# A Minibinder for the Molybdopterin Synthase Sulfur Carrier Subunit

The target was the bacterial molybdopterin synthase sulfur carrier subunit, possibly one domain of it.

Target sequence: MGVKVIIPTPLRQYADKNASVVVEGKTVDEVMQNLTALHGELKRHLYGEDGKLRRFVNIYRNEEDIRYLEKENTPVKDNDVLNIVPSIAGGNIHFGNEAVLPGIPGRK

Starting binder, the first reference: SSLKYKKRRKKIRKLAKKYAKKHGVVLSDEQIDVIVDTFMDDDEDELEEDIDLFMEWYGQDPDLQLFLKNAVQ

Computed backbone of the complex, before any changes:
């Protein structure tokens, strides 16, 4: 009965200290809107005043980076899991090869 | 242009140092360079707040700290 959203440890203070929140929605956007409606301080950390997800914030649906799917319009269904992760140059924590980063010695 | 690129890098570096200090975050010059690269493509209107919030997140995220430490080796 909903989508499980994993809250990054540093942001759990803004989600009533919950490690995850189960929220209804048919797309990543709907799930995230419902999540941030429940937790206004979390919204500030994830979304800019323009209503767009901040550039250093990314989302995975299960094991898939939504930037390579349909972004915020990516469909979701019950029992899907969204993971909110930081994104820095050379990738985010869940990006590709651990030994190789684009801006550091190595190739990808 | 090269001048616009250098000017933007300098601005982001200044902001990164400012907000690292605000949040008690200690970064090497190489780590700051990775952060500068991260925000080069950010919207100007959101840039300063994004860096502020990123440093807040960074200061409390051991996995991100470890990732950034490894990224500069």
């Amino acid at each position: 009965m909903g989508v499980k959203v994993i809250i990054p440890t540093p942001l759990r203070q803004y989600a009533d200290k919950n490690a995850s929140v189960v929220v209804e929605g048919k797309t990543v956007d709907e799930v995230m809107q419902n999540l941030t409606a429940l937790h206004g301080e979390l919204k500030r950390h994830l979304y800019g005043e323009d209503g767009k997800l901040r550039r250093f914030v990314n989302i995975y649906r299960n094991e898939e980076d939504i930037r390579y799917l349909e972004k915020e319009n990516t469909p979701v269904k019950d029992n899907d899991v969204l993971n909110i992760v930081p994104s820095i140059a050379g990738g985010n924590i869940h990006f590709g090869n651990e030994a190789v980063l684009p801006g550091i010695p190595g190739r990808k | 242009s090269s001048l616009k690129y250098k000017k933007r890098r300098k601005k982001i570096r200044k902001l990164a140092k400012k907000y690292a200090k605000k949040h008690g975050v200690v970064l090497s010059d190489e780590q700051i360079d990775v952060i500068v690269d991260t925000f080069m493509d950010d919207d100007e209107d959101e840039l300063e707040e994004d860096i502020d919030l990123f440093m807040e997140w960074y200061g409390q995220d051991p996995d991100l700290q470890l990732f950034l430490k490894n990224a500069v080796q």

Every structure and every outcome described here was computed, at the level of the binding interface, and none was measured.

1. Against the target, the F39E + D41S candidate was predicted to perform worse than the reference, which therefore stayed as it was. On binder helix 2, Phe39 had lain against target Phe56; Glu39 instead formed a salt bridge with target Arg55. In the following loop, the backbone of Asp41 had hydrogen-bonded to Arg55, whereas Ser41 made only marginal contact with it. Binder Asp50 and Leu53 also lost packing on Arg54 and Phe56, respectively. The new charge pair apparently did not compensate, though the two changes cannot be separated.

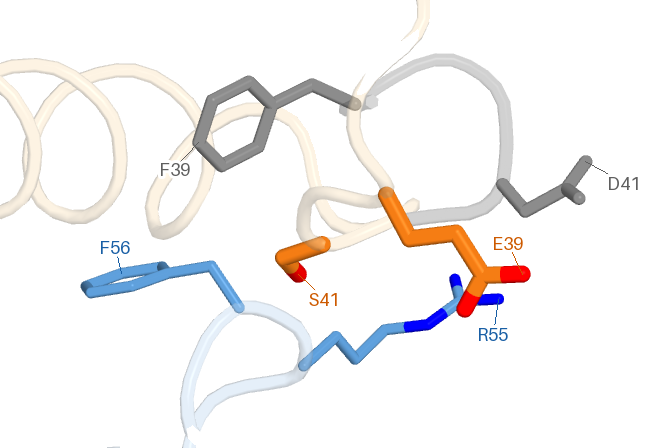
Close-up of F39E + D41S with target residues Arg55 and Phe56; the old side chains are gray, the new ones orange and the target's residues blue. Throughout, dashed lines are the polar contacts of just the one model drawn; a bond that most other predictions lack is treated as absent in the text.

2. Incorporating M40I was predicted to boost affinity, and the change was carried forward into a new reference. Residue 40 sat on binder helix 2, and neither Met40 nor Ile40 held a steady contact with the target. The one recorded gain was next door, where binder Phe39 now also packed on target Arg55. Any benefit was therefore probably indirect, and the contacts do not establish its cause.

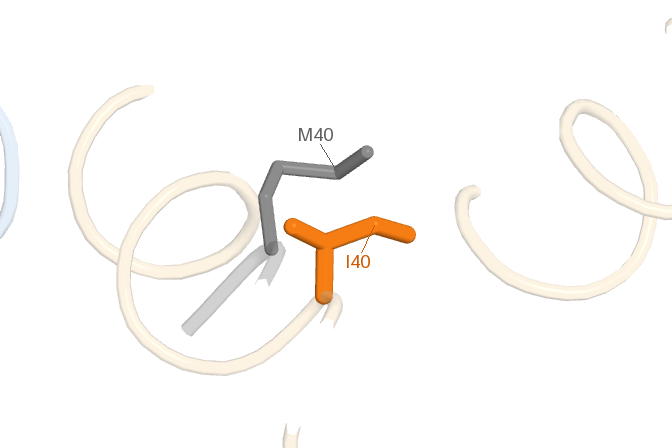
Close-up of M40I, with no target residue close enough to be drawn.

3. W57S rendered the binder far less potent in the predictions, and the reference was kept. Trp57, on binder helix 3, had covered target Pro8, Pro10, Leu11, Phe56, Val85 and Pro86. Ser57 kept none of that packing and made a single hydrogen bond to target His45. The pose shifted, and although binder Tyr58 moved onto Pro10 and Phe56, binder Glu46 lost its contacts with Gly48 and Glu49. Serine was probably too small and too polar to replace the indole on this largely non-polar surface.

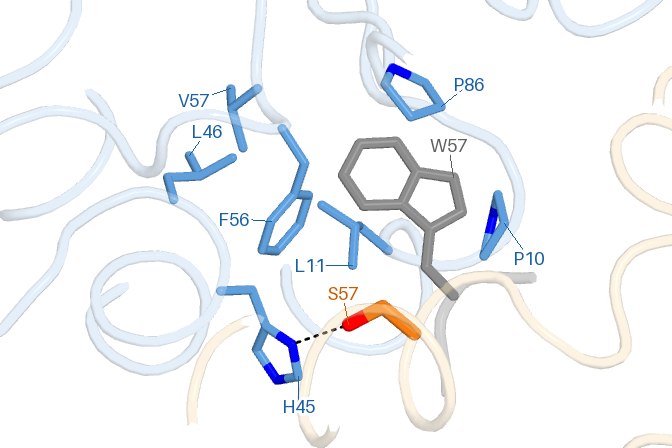
Close-up of W57S with target residues Pro10, Leu11, His45, Leu46, Phe56, Val57 and Pro86.

4. When L64I + F67Y was introduced, the modelled complex with the target was weaker, so neither change was kept. Both positions lay on binder helix 4. Leu64 had packed on target Pro86, and Ile64 added Phe95. Phe67 had packed on Ile88, Asn92 and Ile93; Tyr67 held Ile88 and Ile93, exchanged Asn92 for Gly91, and hydrogen-bonded to the backbone of Gly91. The contacts, if anything richer than before, do not explain the decline.

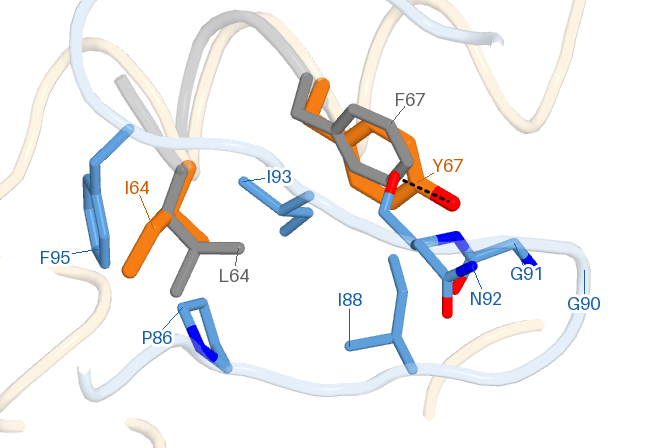
Close-up of L64I + F67Y with target residues Pro86, Ile88, Gly90, Gly91, Asn92, Ile93 and Phe95.

5. After D43L + E49M, the binder was predicted to bind much more loosely, and the reference stood. Asp43, in a binder loop, had sat near the like-charged target Asp50. Glu49, at helix 3, had formed salt bridges with target Arg44 and Arg54. The model of this candidate was too uncertain for new contacts to be read. Neither leucine nor methionine can form a salt bridge, so losing the arginine pairing may have contributed, but the changes were not tested apart.

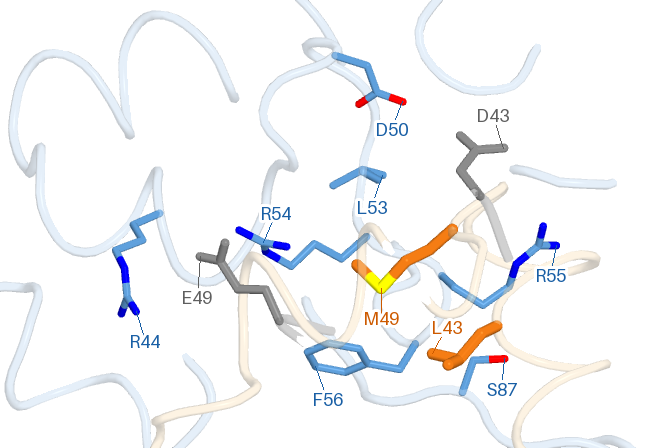
Close-up of D43L + E49M, laid onto the earlier design's pose, with target residues Arg44, Asp50, Leu53, Arg54, Arg55, Phe56 and Ser87.

6. Against the target, the L64Y candidate was predicted to perform worse than the reference, and the change was dropped. On binder helix 4, Tyr64 kept the packing on target Pro86 that Leu64 had provided. Binder Trp57 gained contact with Ile84, but Phe39 lost Arg55 and Gln60 lost its hydrogen bond to Gln13. The larger, partly polar side chain may have suited this spot less well than compact leucine.

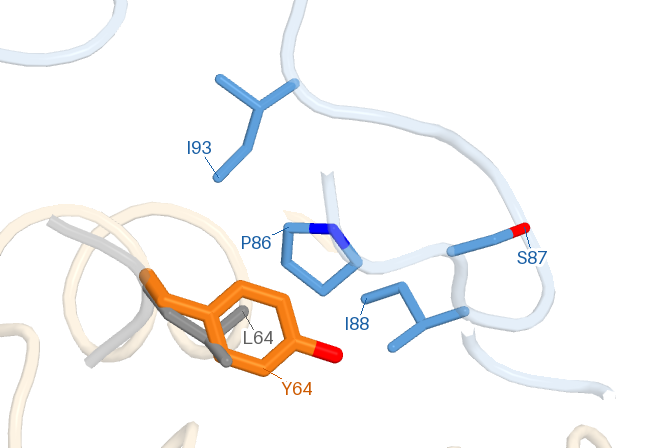
Close-up of L64Y with target residues Pro86, Ser87, Ile88 and Ile93.

7. Incorporating F67M was predicted to raise affinity, and the candidate became the reference, now carrying M40I and F67M. On binder helix 4, Met67 touched the same target residues as Phe67 had: Ile88, Asn92 and Ile93. Elsewhere, binder Glu49 no longer sat close to the like-charged target Glu49. Methionine preserved the non-polar character of the position, but the contacts do not show why it did better than phenylalanine.

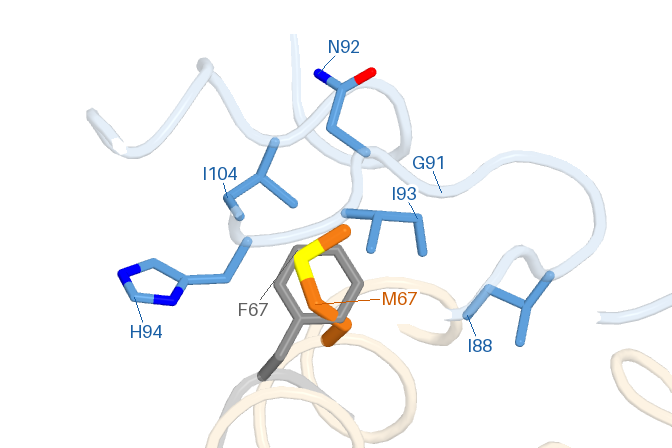
Close-up of F67M with target residues Ile88, Gly91, Asn92, Ile93, His94 and Ile104.

8. Q60E + D61E rendered the binder less potent by prediction, and the reference was unchanged. Gln60, near the end of binder helix 3, and Asp61, in the loop after it, had both packed on target Pro10. Both glutamates did the same. Q60E added a negative charge and D61E merely lengthened an acidic side chain, yet no contact was recorded as lost. The contacts leave the result unexplained.

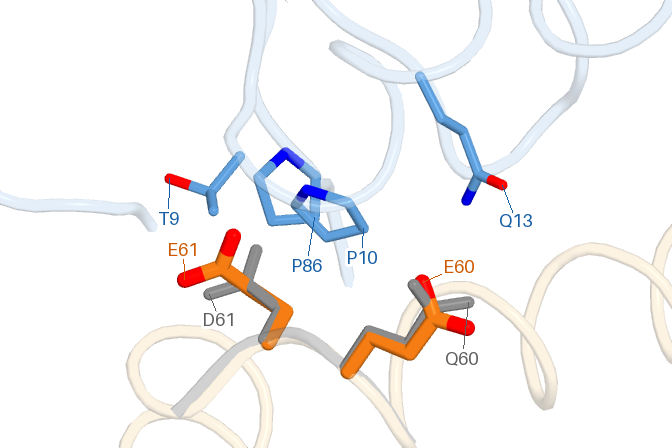
Close-up of Q60E + D61E with target residues Thr9, Pro10, Gln13 and Pro86.

9. When E49W was introduced, the modelled complex was far weaker, and glutamate was retained. Glu49, on binder helix 3, had made salt bridges with target Arg44 and Arg54 and had packed on Arg54. Trp49 made only slight contact with either arginine, and binder Phe39 also lost Arg55. A neutral ring cannot replace a negative charge in pairing with two arginines, which probably accounts for much of the loss.

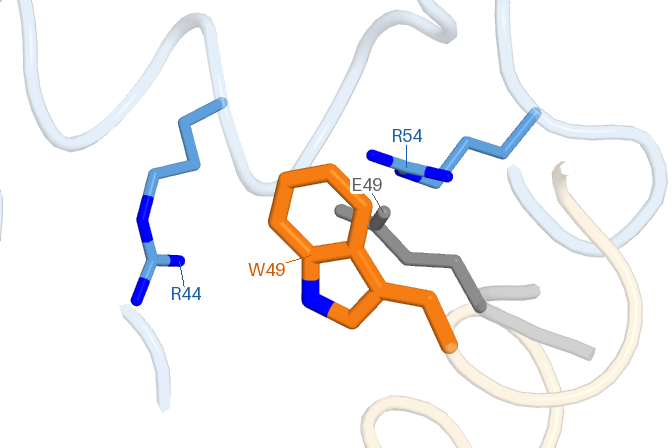
Close-up of E49W with target residues Arg44 and Arg54.

10. After D50W, the binder was predicted to bind far more loosely, so the reference stayed in place. Asp50, one position further along binder helix 3, had packed on target Arg54 and Phe56 and formed a salt bridge with Arg54. Trp50 kept the packing but not the salt bridge. The pose shifted, and the neighbouring contacts of binder Phe39 and Asp41 with Arg55 disappeared. The lost charge and the added bulk may both have counted.

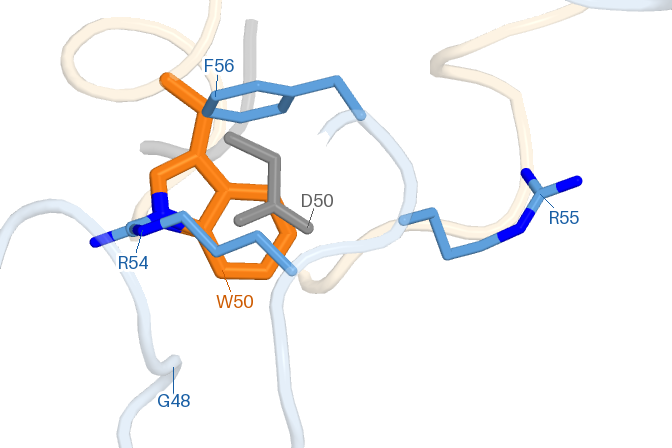
Close-up of D50W with target residues Gly48, Arg54, Arg55 and Phe56.

11. Against the target, the W57V candidate was predicted to perform far worse than the reference, which was kept. Of the six target residues covered by binder Trp57, Val57 still packed only on Pro10. The pose shifted; binder Tyr58 gained Pro10 and Phe56, while Glu49 lost its salt bridge with Arg44 and Leu53 lost His45. Valine is non-polar but small, so it probably left much of this surface uncovered.

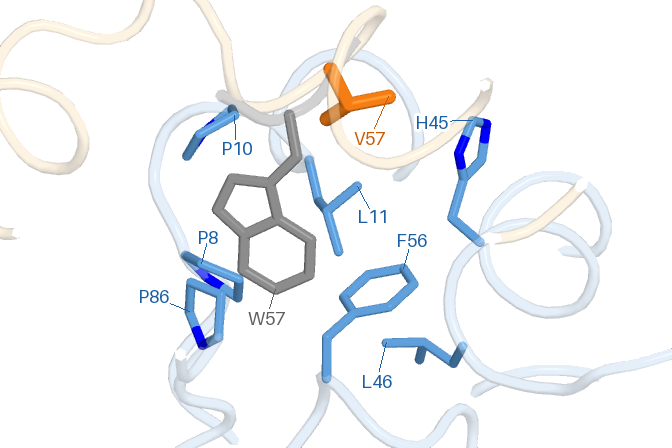
Close-up of W57V with target residues Pro8, Pro10, Leu11, His45, Leu46, Phe56 and Pro86.

12. Incorporating F39I was predicted to leave affinity about the same, and the change was not carried forward. On binder helix 2, Phe39 had packed on target Arg55 and Phe56, while Ile39 held no steady contact. Around it, binder Thr38 reached Phe56, Asp42 formed a salt bridge with Arg55 and Leu53 gained Arg44; against that, Asp50 lost packing on Arg54 and Leu53 lost Phe56. These gains and losses may roughly have cancelled.

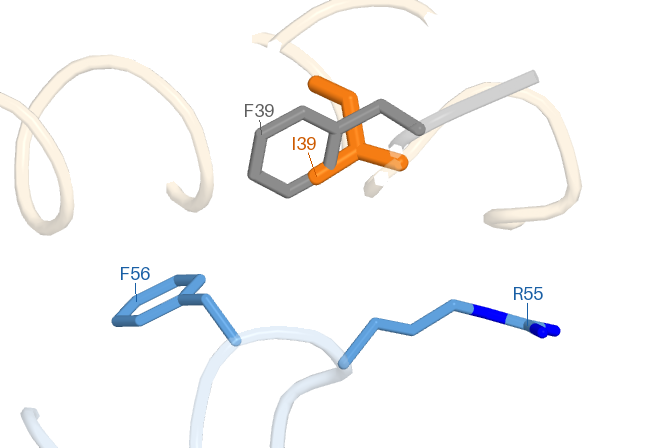
Close-up of F39I with target residues Arg55 and Phe56.

13. D61E, now on its own, rendered the binder less potent in the predictions, and aspartate stayed. In the loop after binder helix 3, Glu61 packed on target Pro10 just as Asp61 had. The charge was the same and the side chain only slightly longer. No other contact changed, so the cause remains open.

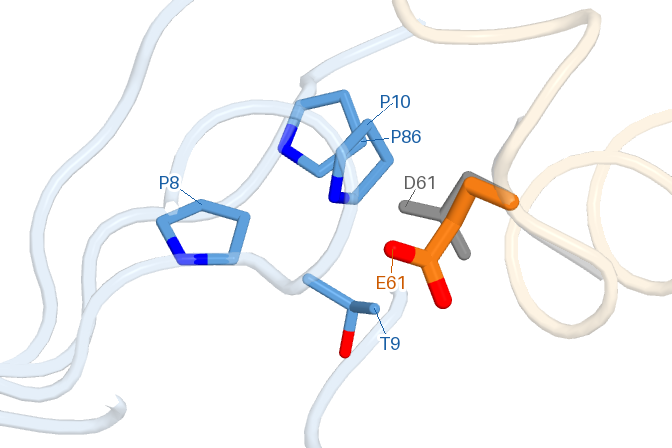
Close-up of D61E with target residues Pro8, Thr9, Pro10 and Pro86.

14. When D61F was introduced, the modelled complex was far weaker, and the reference again stood. Phe61 still packed on target Pro10. Binder Asp42 gained a salt bridge with Arg55, but Asp50 lost its packing on Arg54, Leu53 lost His45, and Glu56 lost its hydrogen bond to Tyr14. The bulky ring may have disturbed how the rest of the binder settled.

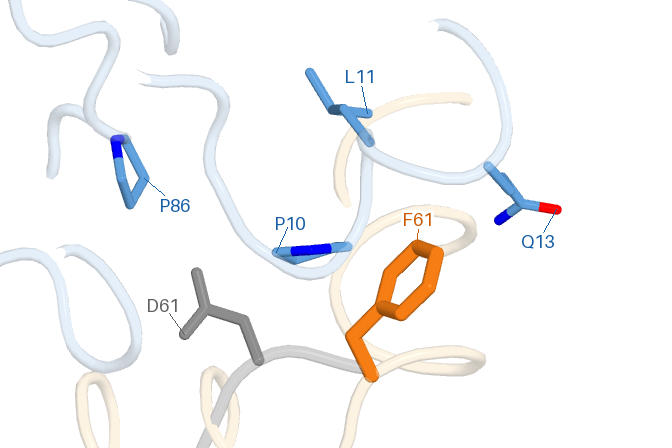
Close-up of D61F with target residues Pro10, Leu11, Gln13 and Pro86.

15. After W57Y, the binder was predicted to bind more loosely, and tryptophan was retained. On binder helix 3, Tyr57 kept target Pro8, Pro10 and Leu11 but lost Phe56, Val85 and Pro86. Tyrosine is aromatic but smaller than tryptophan, which probably explains the partial coverage.

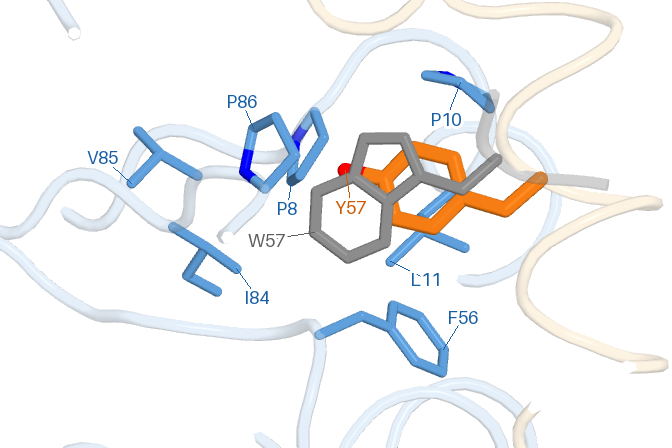
Close-up of W57Y with target residues Pro8, Pro10, Leu11, Phe56, Ile84, Val85 and Pro86.

16. Against the target, the D41L + E49Y candidate was predicted to perform far worse than the reference, and neither change was kept. In its loop, Leu41 retained the backbone hydrogen bond to target Arg55. On binder helix 3, Tyr49 hydrogen-bonded to His45 and packed on Arg54, but the salt bridges of Glu49 with Arg44 and Arg54 were gone. Losing that negative charge was a likely contributor, though the pair was not separated.

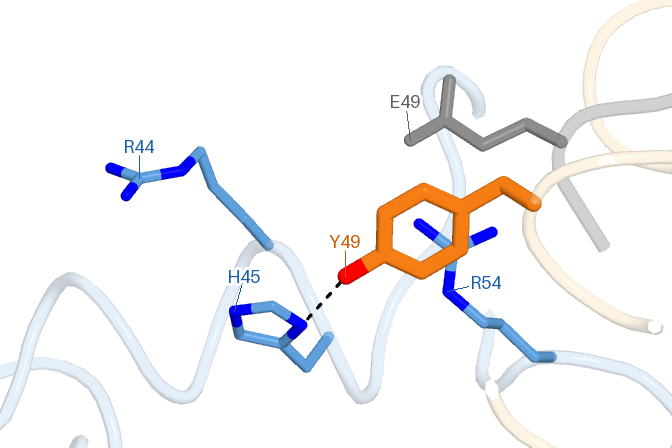
Close-up of E49Y, from the D41L + E49Y candidate, with target residues Arg44, His45 and Arg54.

17. Incorporating E46R + L53F was predicted to boost affinity, and both changes joined M40I and F67M in the reference. In the loop before helix 3, binder Glu46 had paired with target Arg54 but sat near like-charged Asp50. Arg46 formed a salt bridge with Asp50 and hydrogen-bonded to the backbone of Lys52 and Leu53. On helix 3, Phe53 kept Leu53's packing on His45, Arg54 and Phe56 and added Arg44. Opposite charge and a larger non-polar surface may both have helped; their shares are unknown.

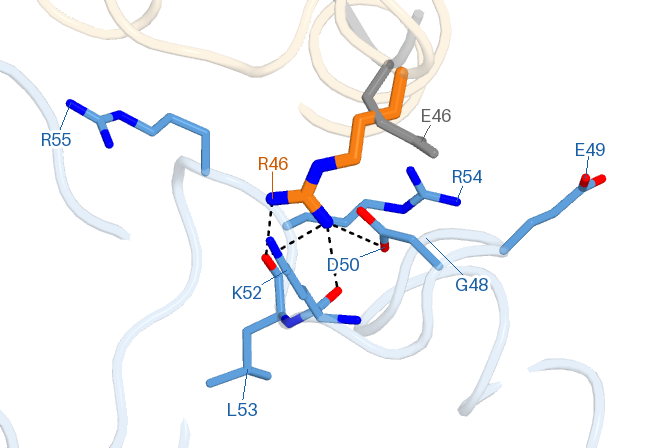
Close-up of E46R, from the E46R + L53F candidate, with target residues Gly48, Glu49, Asp50, Lys52, Leu53, Arg54 and Arg55.

18. D42Y + F53E rendered the binder far less potent by prediction, and the reference held. Tyr42, in the loop, kept Asp42's packing on target Arg55 and added a hydrogen bond to the backbone of Phe56. On helix 3, Glu53 hydrogen-bonded to His45 but lost Phe53's packing on Arg44. Replacing a large aromatic with a charged chain at a well-packed position may have hurt, but the joint test cannot confirm it.

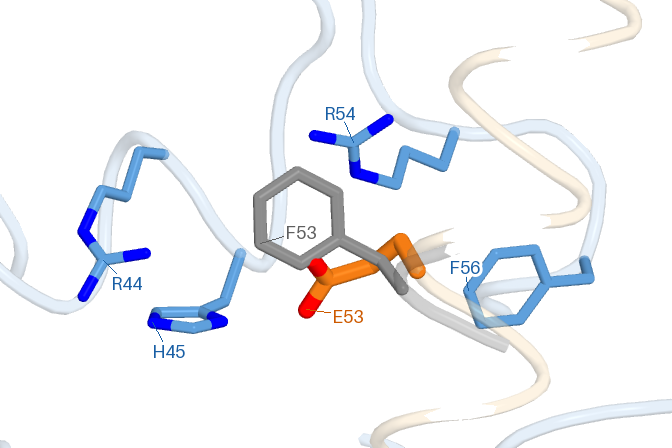
Close-up of F53E, from the D42Y + F53E candidate, with target residues Arg44, His45, Arg54 and Phe56.

19. When T38Q was introduced, the modelled complex was far weaker, and threonine was kept. On binder helix 2, Thr38 had packed on target Ile88, hydrogen-bonded through its side chain to the backbone of Ala89, and through its own backbone to Arg55. Gln38 packed on Phe56 instead, and its side chain hydrogen-bonded to the backbone of Arg55. Binder Val34 also lost Ile88. The longer glutamine probably did not fit threonine's place.

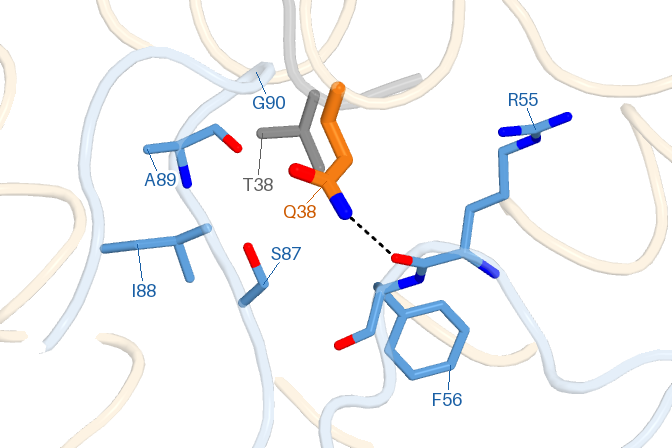
Close-up of T38Q with target residues Arg55, Phe56, Ser87, Ile88, Ala89 and Gly90.

The best design overall was the reference from the seventeenth trial, carrying M40I, E46R, L53F and F67M. It was predicted to be far better than the starting binder.

Final binder sequence: SSLKYKKRRKKIRKLAKKYAKKHGVVLSDEQIDVIVDTFIDDDEDRLEEDIDFFMEWYGQDPDLQLMLKNAVQ

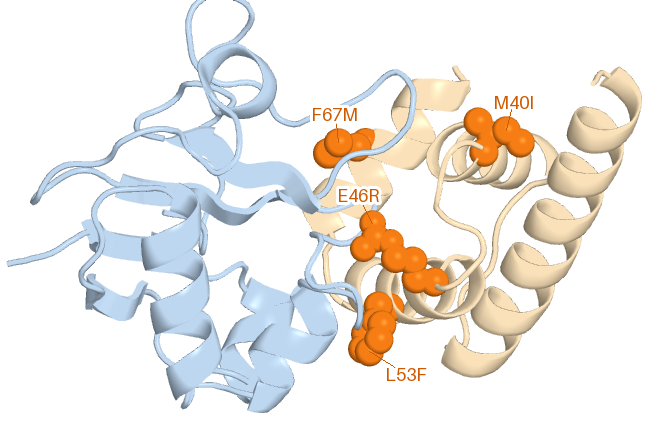
The whole final complex, with the target pale blue, the binder pale orange, and the side chains that differ from the start shown as orange spheres.

What this target wants from a binder, as far as the predictions go, is first a broad aromatic at position 57. Tryptophan covered the patch from Pro8 to Leu11 together with Phe56, Val85 and Pro86; tyrosine fared worse, and valine and serine far worse. Next, the predictions favor acidic side chains at 49 and 50, facing the target's arginines. Tryptophan at either position was strongly disfavored, and the other replacements at 49 also failed, though alongside second changes.

Near target Asp50, arginine at 46 looks favorable, as does phenylalanine at 53, but these were tested only together. Threonine at 38 and aspartate at 61 are best left alone: the one substitute tried at 38, and both tried at 61, fared worse. On helix 4, the predictions favor leucine at 64 over tyrosine, and methionine at 67 over phenylalanine. Position 39 tolerated isoleucine, and isoleucine at 40 helped without touching the target.

The main things to avoid are shrinking the aromatic at 57, removing negative charge opposite the arginines, and assuming that an added contact means a better binder: several candidates gained contacts and were still predicted to be worse.